User: The target is a sigma 54 modulation/S30EA-like ribosomal protein from Anaeroplasma, possibly one domain of it.

Target sequence: MADFITSENAKSLELQTHYYKATYEQLKEEYMHILNKEHYKIVSENDDYCEVYAEAPHMEVIAKITQLDPANPETSIDFEVHADFVVGAAKRATAFIKDVLEKLEEKFEFKGVSLHK

Starting minibinder: EEELEELEKELEELDEEAFAAFFKRIAQQIQQPNASPETIKIFFALSRVSLRRTRRKYREERKRKKKRRR

A model of the two together, with the target as the first chain:
Amino acid sequence: MADFITSENAKSLELQTHYYKATYEQLKEEYMHILNKEHYKIVSENDDYCEVYAEAPHMEVIAKITQLDPANPETSIDFEVHADFVVGAAKRATAFIKDVLEKLEEKFEFKGVSLHK
Amino acid sequence: EEELEELEKELEELDEEAFAAFFKRIAQQIQQPNASPETIKIFFALSRVSLRRTRRKYREERKRKKKRRR
Repeated sequence: MADFITSENAKSLELQTHYYKATYEQLKEEYMHILNKEHYKIVSENDDYCEVYAEAPHMEVIAKITQLDPANPETSIDFEVHADFVVGAAKRATAFIKDVLEKLEEKFEFKGVSLHK
Repeated sequence: EEELEELEKELEELDEEAFAAFFKRIAQQIQQPNASPETIKIFFALSRVSLRRTRRKYREERKRKKKRRR
């Protein structure tokens, strides 16, 4: 199984933590909307831990959505994608991350990456 | 970073109630305008641990459902 993790410390910009001008609820709602449109199965949501767990064939995704500034909302999203060792799975995992982040940027103002490194 | 790795190991060993209480406390602190950079780094370490704990629970639940269907 291959793992693709975003973080503040990631070497490539594609895998760094992305920040948007949105509330937790706004970013989570849009993320879940994207998941539904792309036919991912949402396995669980846990607002206490700010997590959304989804799956697709050969792939599991856990997203972490963190709101930092309540007055001028700044909300990040990080992913852990676990893909099976099958042809094309790693490429689908990185494409998933890129696709979601691009779609979120279409909806919300992009504030940057790794802002709290 | 080394300190965060040690913290993650300690957090992995907390029971569910203790982990939830600590997570909630730090989550409330990062939502304040004056959250320190250290507190934010601690929260991201917590988040990594919480993801691992969540994945573990889900995979254990899948194993139990597979057994019960039999």

Where does the binder sit?

Reply: Its third helix lies across the target's strands, near E51, Y53, I62 and K64, while its second helix reaches the target's loop residues Y49 and L68. All structures and binding changes here are computed predictions, unconfirmed by measurement.

User: Good or bad for binding: L51M with R55Y in the binder?

Reply: Good, by prediction, so this candidate becomes the running best. In helix 3, M51 keeps the backbone hydrogen bond to target E51 and also reaches target F79. Y55 gives up a salt bridge to target E60 but still lies against target I62 and H82. Flexible methionine and a flat ring may fit these strands better.

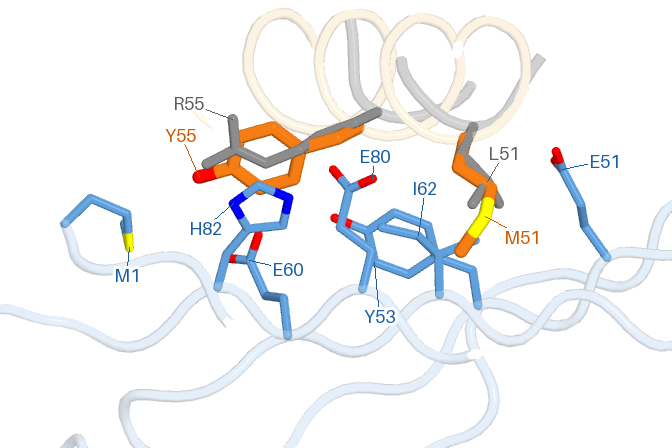
L51M and R55Y near target E51, I62 and H82, with old side chains gray, new ones orange and target residues blue. Throughout, dashed lines are the polar contacts of just the one model drawn; the description keeps to bonds found in a majority of the models.

User: Quick sanity check on F44V with Y55K: gain, loss, or wash?

Reply: A predicted loss. In helix 3, the short valine loses the phenylalanine's contacts with target E8 and H116. K55 trades packing against target I62 and H82 for salt bridges to target D3 and E80, which apparently cannot make up for the missing rings.

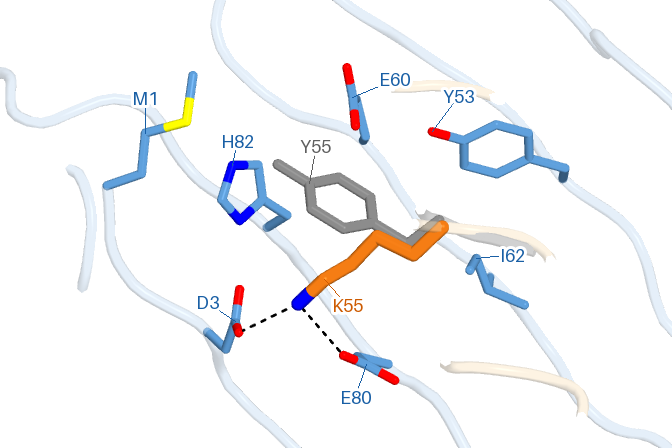
Y55K near target D3, I62, E80 and H82.

User: Compare the R48Q, Y55R candidate with the running best: which binds more tightly?

Reply: Neither; they are predicted to be equivalent. Q48 in helix 3 hydrogen-bonds to the backbone of target T6, and R55 regains its salt bridge to target E60. Binder M51 loses target F79, however, so gains and losses may cancel.

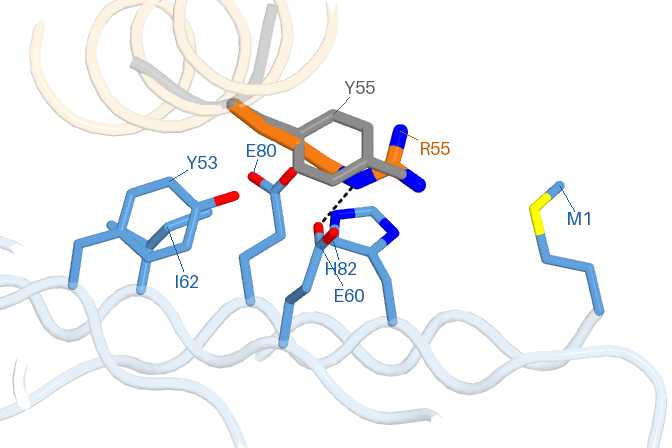
Y55R near target E60, I62 and H82.

User: Are F19I and Y55S good or bad for binding?

Reply: Bad, the prediction says. Position 19 in helix 2 still meets target Y49. Serine hydrogen-bonds to target H82 but no longer reaches target I62, suggesting that covering this hydrophobic residue matters.

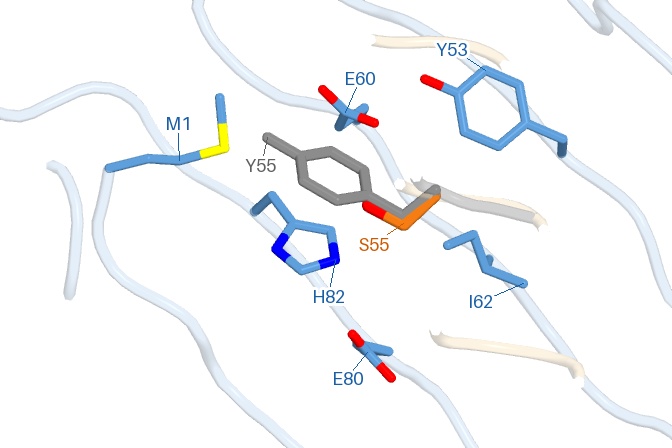
Y55S near target I62 and H82.

User: S47G with R62Q: gain, loss, or wash?

Reply: A predicted gain, and both helix 3 mutations carry forward. Glycine only grazes target K64, where serine packed, and Q62 drops a salt bridge to target E60. Binder F44 gains target T66, so perhaps glycine lets the helix settle, but the contacts offer no firm explanation.

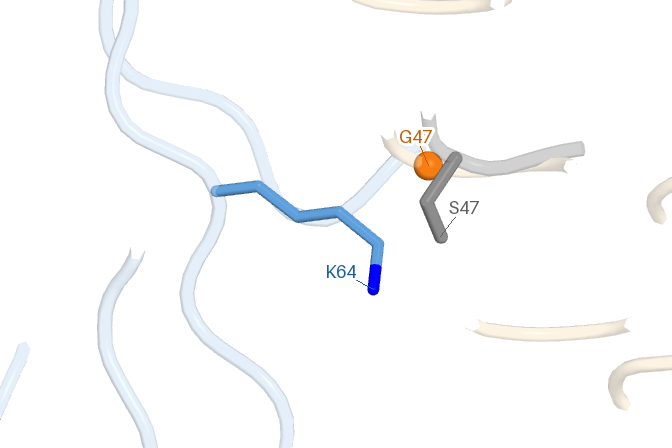
S47G beside target K64.

User: Which binds more tightly, the F23Y, I40R candidate or the running best?

Reply: Neither, as modelled. Y23 in helix 2 adds a hydrogen bond to target K64, while R40 in helix 3 rests against target L68 and H116 as isoleucine did. The new bond brings no net benefit in this pairing.

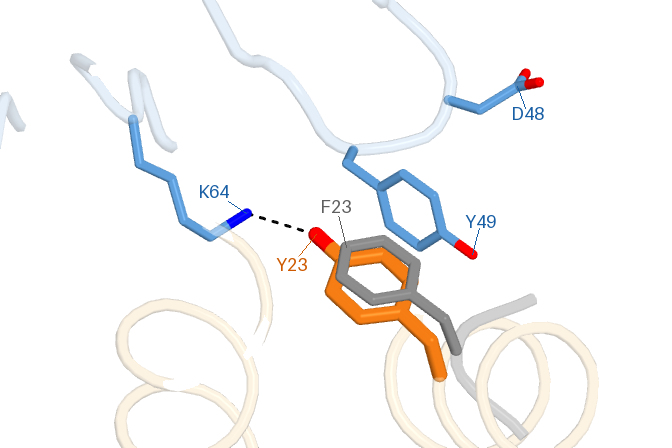
F23Y near target D48, Y49 and K64.

User: Good or bad for binding: F23Y with R48Q?

Reply: Good, by prediction, making this the running best. Y23 packs against target Y49 and K64 and hydrogen-bonds to the latter. Q48 bonds to the backbone of target T6, where arginine hardly engaged the surface. Each mutation appeared in a neutral pair, so their earlier partners may have masked a benefit, or the two may work together.

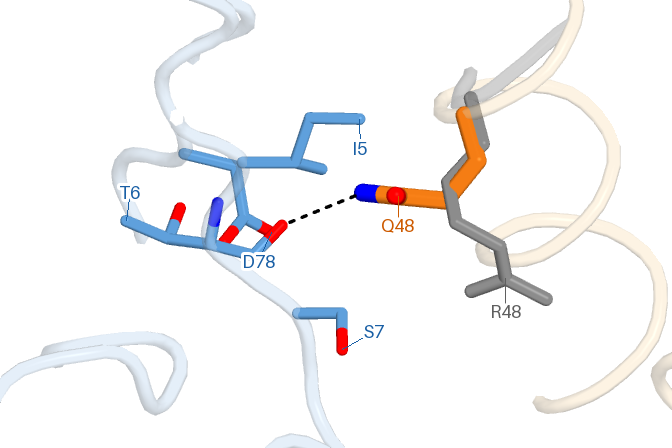
R48Q near target T6, S7 and D78.

User: Quick check on I30G with I40L: gain, loss, or wash?

Reply: A computed loss. L40 keeps target L68 and H116, but G30 in helix 2 nearly lets go of target L68. Glycine may also loosen that helix, and binder Y23 loses its packing against target K64.

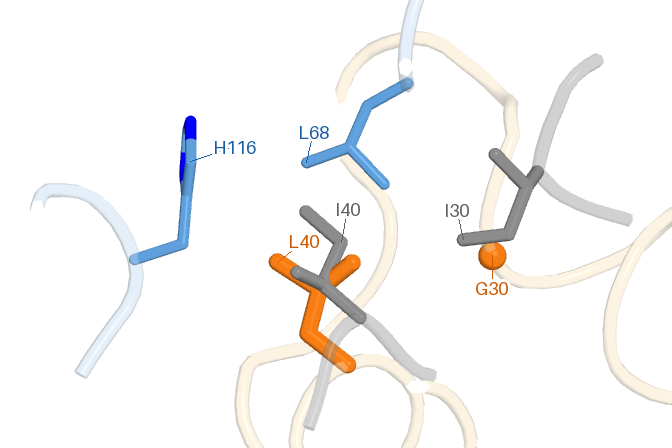
I30G and I40L near target L68 and H116.

User: Compare the K41R, R69N candidate with the running best: which holds tighter?

Reply: Neither; the predictions look alike. Position 41 in helix 3 only brushes target H116 and K117 with either side chain, and loop position 69 makes no lasting contact.

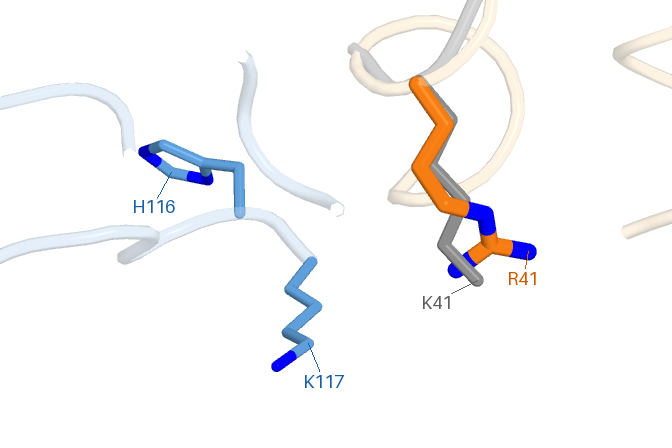
K41R near target H116 and K117.

User: Is A45I with Q62K good or bad?

Reply: Neither good nor bad, as predicted. Position 45 in helix 3 stays off the target, and K62 merely skims target E55 and E60.

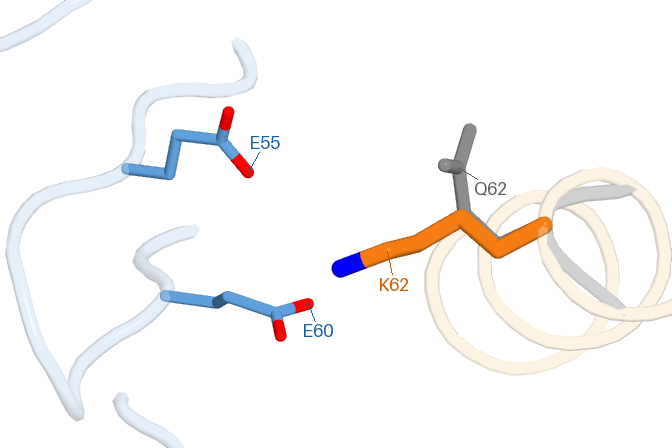
Q62K near target E55 and E60.

User: Gain, loss, or wash for F19M with S50P?

Reply: A large predicted loss. M19 still meets target Y49. P50 touches that residue too, but loses serine's hydrogen bond to target E51. Proline lacks a backbone NH and probably distorts helix 3, which could explain why binder I30 and F43 both leave target L68.

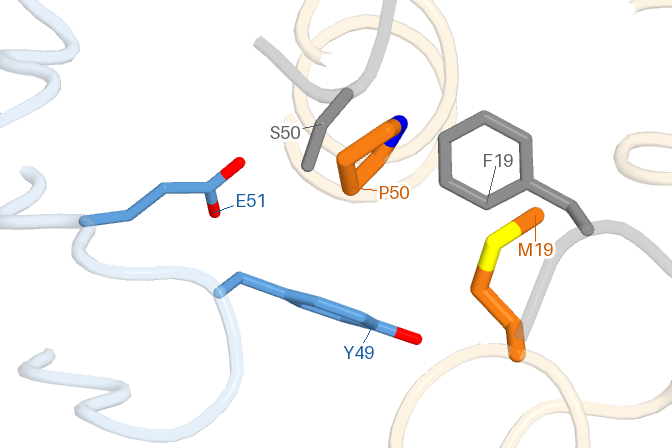
S50P and F19M near target Y49 and E51.

User: Which binds more tightly, the Y23S, F43W candidate or the running best?

Reply: The running best is expected to. S23 keeps target Y49 but loses both packing and hydrogen bonding with target K64. W43 in helix 3 keeps target T66 while exchanging target L68 for K64. Either change could be responsible.

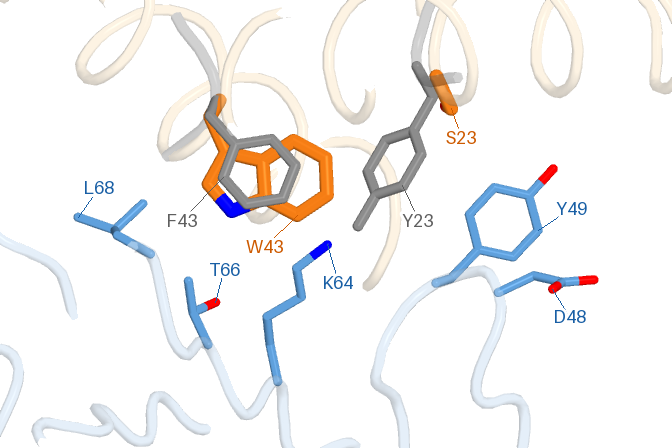
Y23S and F43W near target Y49, K64, T66 and L68.

User: Good or bad for binding: M51Y with T54I?

Reply: Very bad, by prediction. The candidate cannot be placed reliably, so its contacts are unknown. In the running best, M51 nestles among target I62, K64, D78, F79 and E80, where a rigid ring may not fit. Isoleucine, one helical turn along, lacks the hydroxyl that T54 can offer target E51.

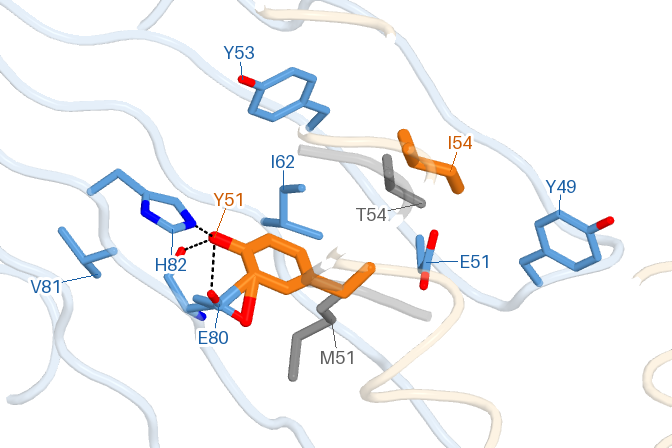
M51Y and T54I with target E51, Y53, I62 and E80.

User: Sanity check on L4Q with F44L: gain, loss, or wash?

Reply: A predicted wash. Q4 in helix 1 just grazes target N9. L44 loses target T66 and L68 but, unlike the earlier valine, holds target E8 and H116, which may be enough.

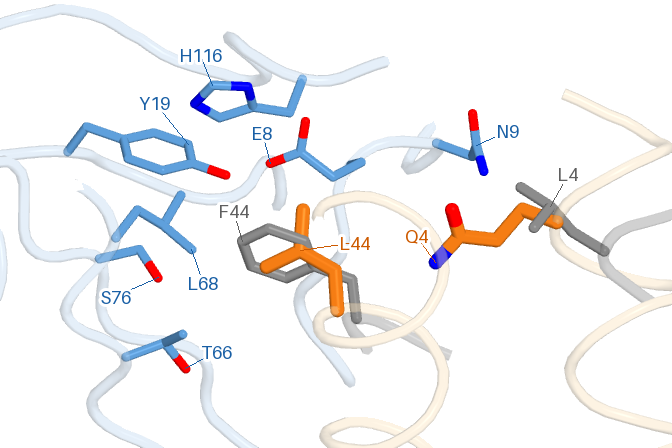
F44L and L4Q near target E8, N9 and H116.

User: How does the A20E, F44L candidate compare with the running best?

Reply: Their computed binding looks equivalent. Position 20 in helix 2 scarcely meets target Y49 either way, and L44 again keeps target E8 and H116, supporting leucine as a tolerable substitute.

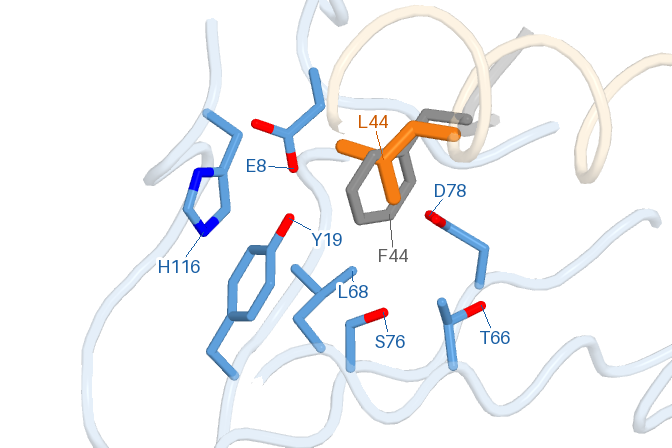
F44L near target E8, T66, L68 and H116.

User: Good or bad: F43Y with Q62K?

Reply: Neither, as modelled. Y43 covers target T66 and L68 just as phenylalanine does. K62 now forms a salt bridge with target E60 to no evident benefit, perhaps because water competes for these charges.

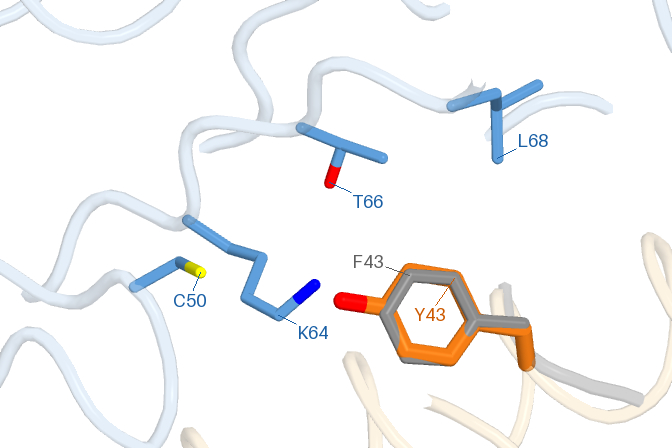
F43Y near target K64, T66 and L68.

User: I30A with Y58I: gain, loss, or wash?

Reply: A computed wash. A30 largely withdraws from target L68. I58 in helix 3 keeps target Y53 but loses target V43 and E60 and the hydrogen bond to target E55. New contacts, including binder Q31 against target L68, might compensate.

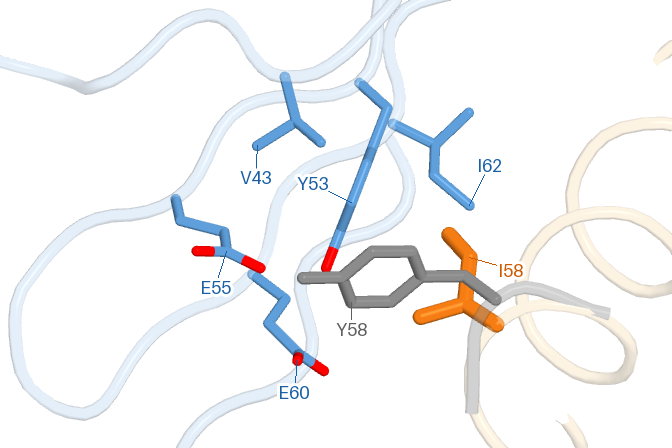
Y58I near target V43, Y53, E55 and E60.

User: Which binds more tightly, the Y23M, T54R candidate or the running best?

Reply: The running best, by a wide predicted margin. M23 keeps target Y49 but loses target K64. R54 stays against target Y53 and turns the hydrogen bond with target E51 into a salt bridge. Arginine may be too bulky here, though the contacts alone do not explain so large a drop.

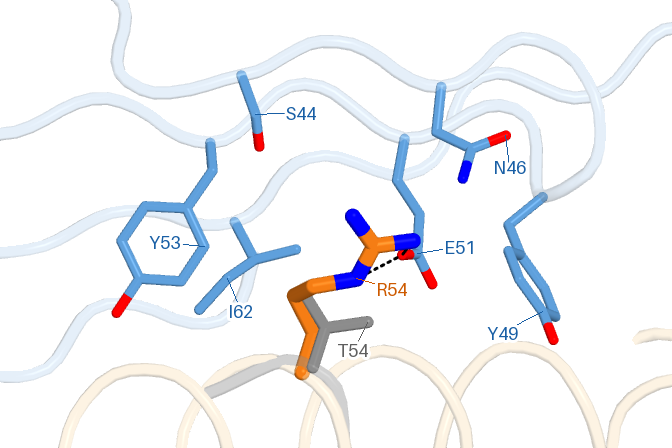
T54R near target E51, Y53 and I62.

User: Good or bad for binding: I30T with G47L?

Reply: Bad, by prediction. T30 hardly reaches target L68. L47 gains packing against target K64 and T66, while binder Y23 and F44 lose theirs against those residues, suggesting that leucine crowds out its neighbors.

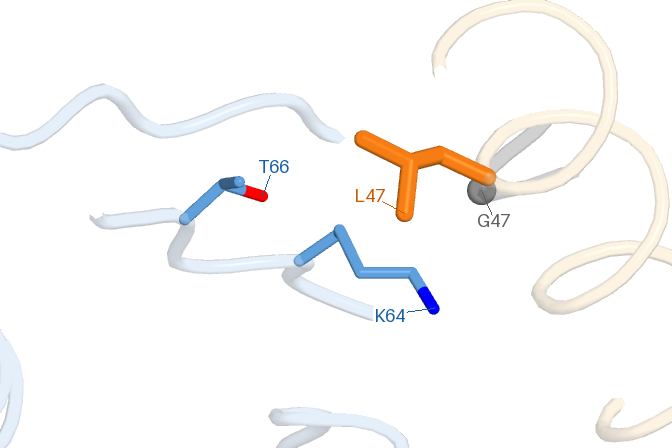
G47L near target K64 and T66.

User: Which design comes out best overall?

Reply: The candidate carrying F23Y, S47G, R48Q, L51M, R55Y and R62Q. It is predicted to bind far better than the start, with a confidently modelled interface.

Its sequence: EEELEELEKELEELDEEAFAAFYKRIAQQIQQPNASPETIKIFFALGQVSMRRTYRKYREEQKRKKKRRR

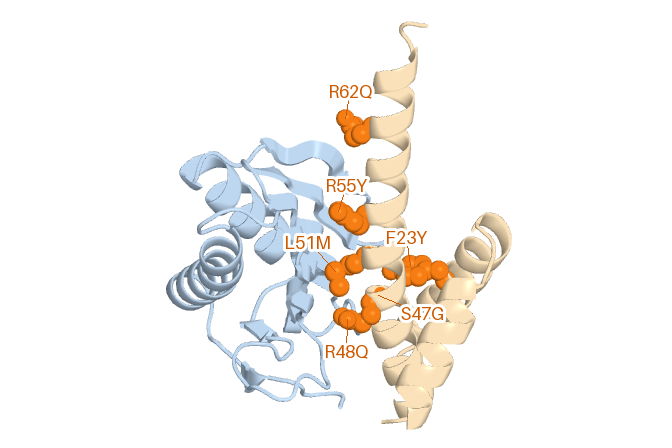
The final complex, with the target pale blue, the binder pale orange and side chains that differ from the start as orange spheres.

User: What does this target want from a binder?

Reply: The predictions favor a helix 3 that packs closely across the strands: flexible, hydrophobic M51 at the center, a ring at 55 over target I62 and H82, and small polar S50 and T54 bonding to target E51. They also favor glycine at 47, glutamine at 48 for the backbone of target T6, and tyrosine at 23 spanning target Y49 and K64. Phenylalanine or tyrosine suits 43, and phenylalanine or leucine suits 44. Binder R52 pairs with target D3 and E80, and binder R59 with target E60, though neither is varied, while a charge at 62 seems dispensable.

The predictions disfavor candidates with proline at 50, bulkier residues at 47, 51 or 54, glycine at 30, valine at 44, serine or methionine at 23, and serine or lysine at 55. Because the mutations come in pairs, each single-position preference remains an inference.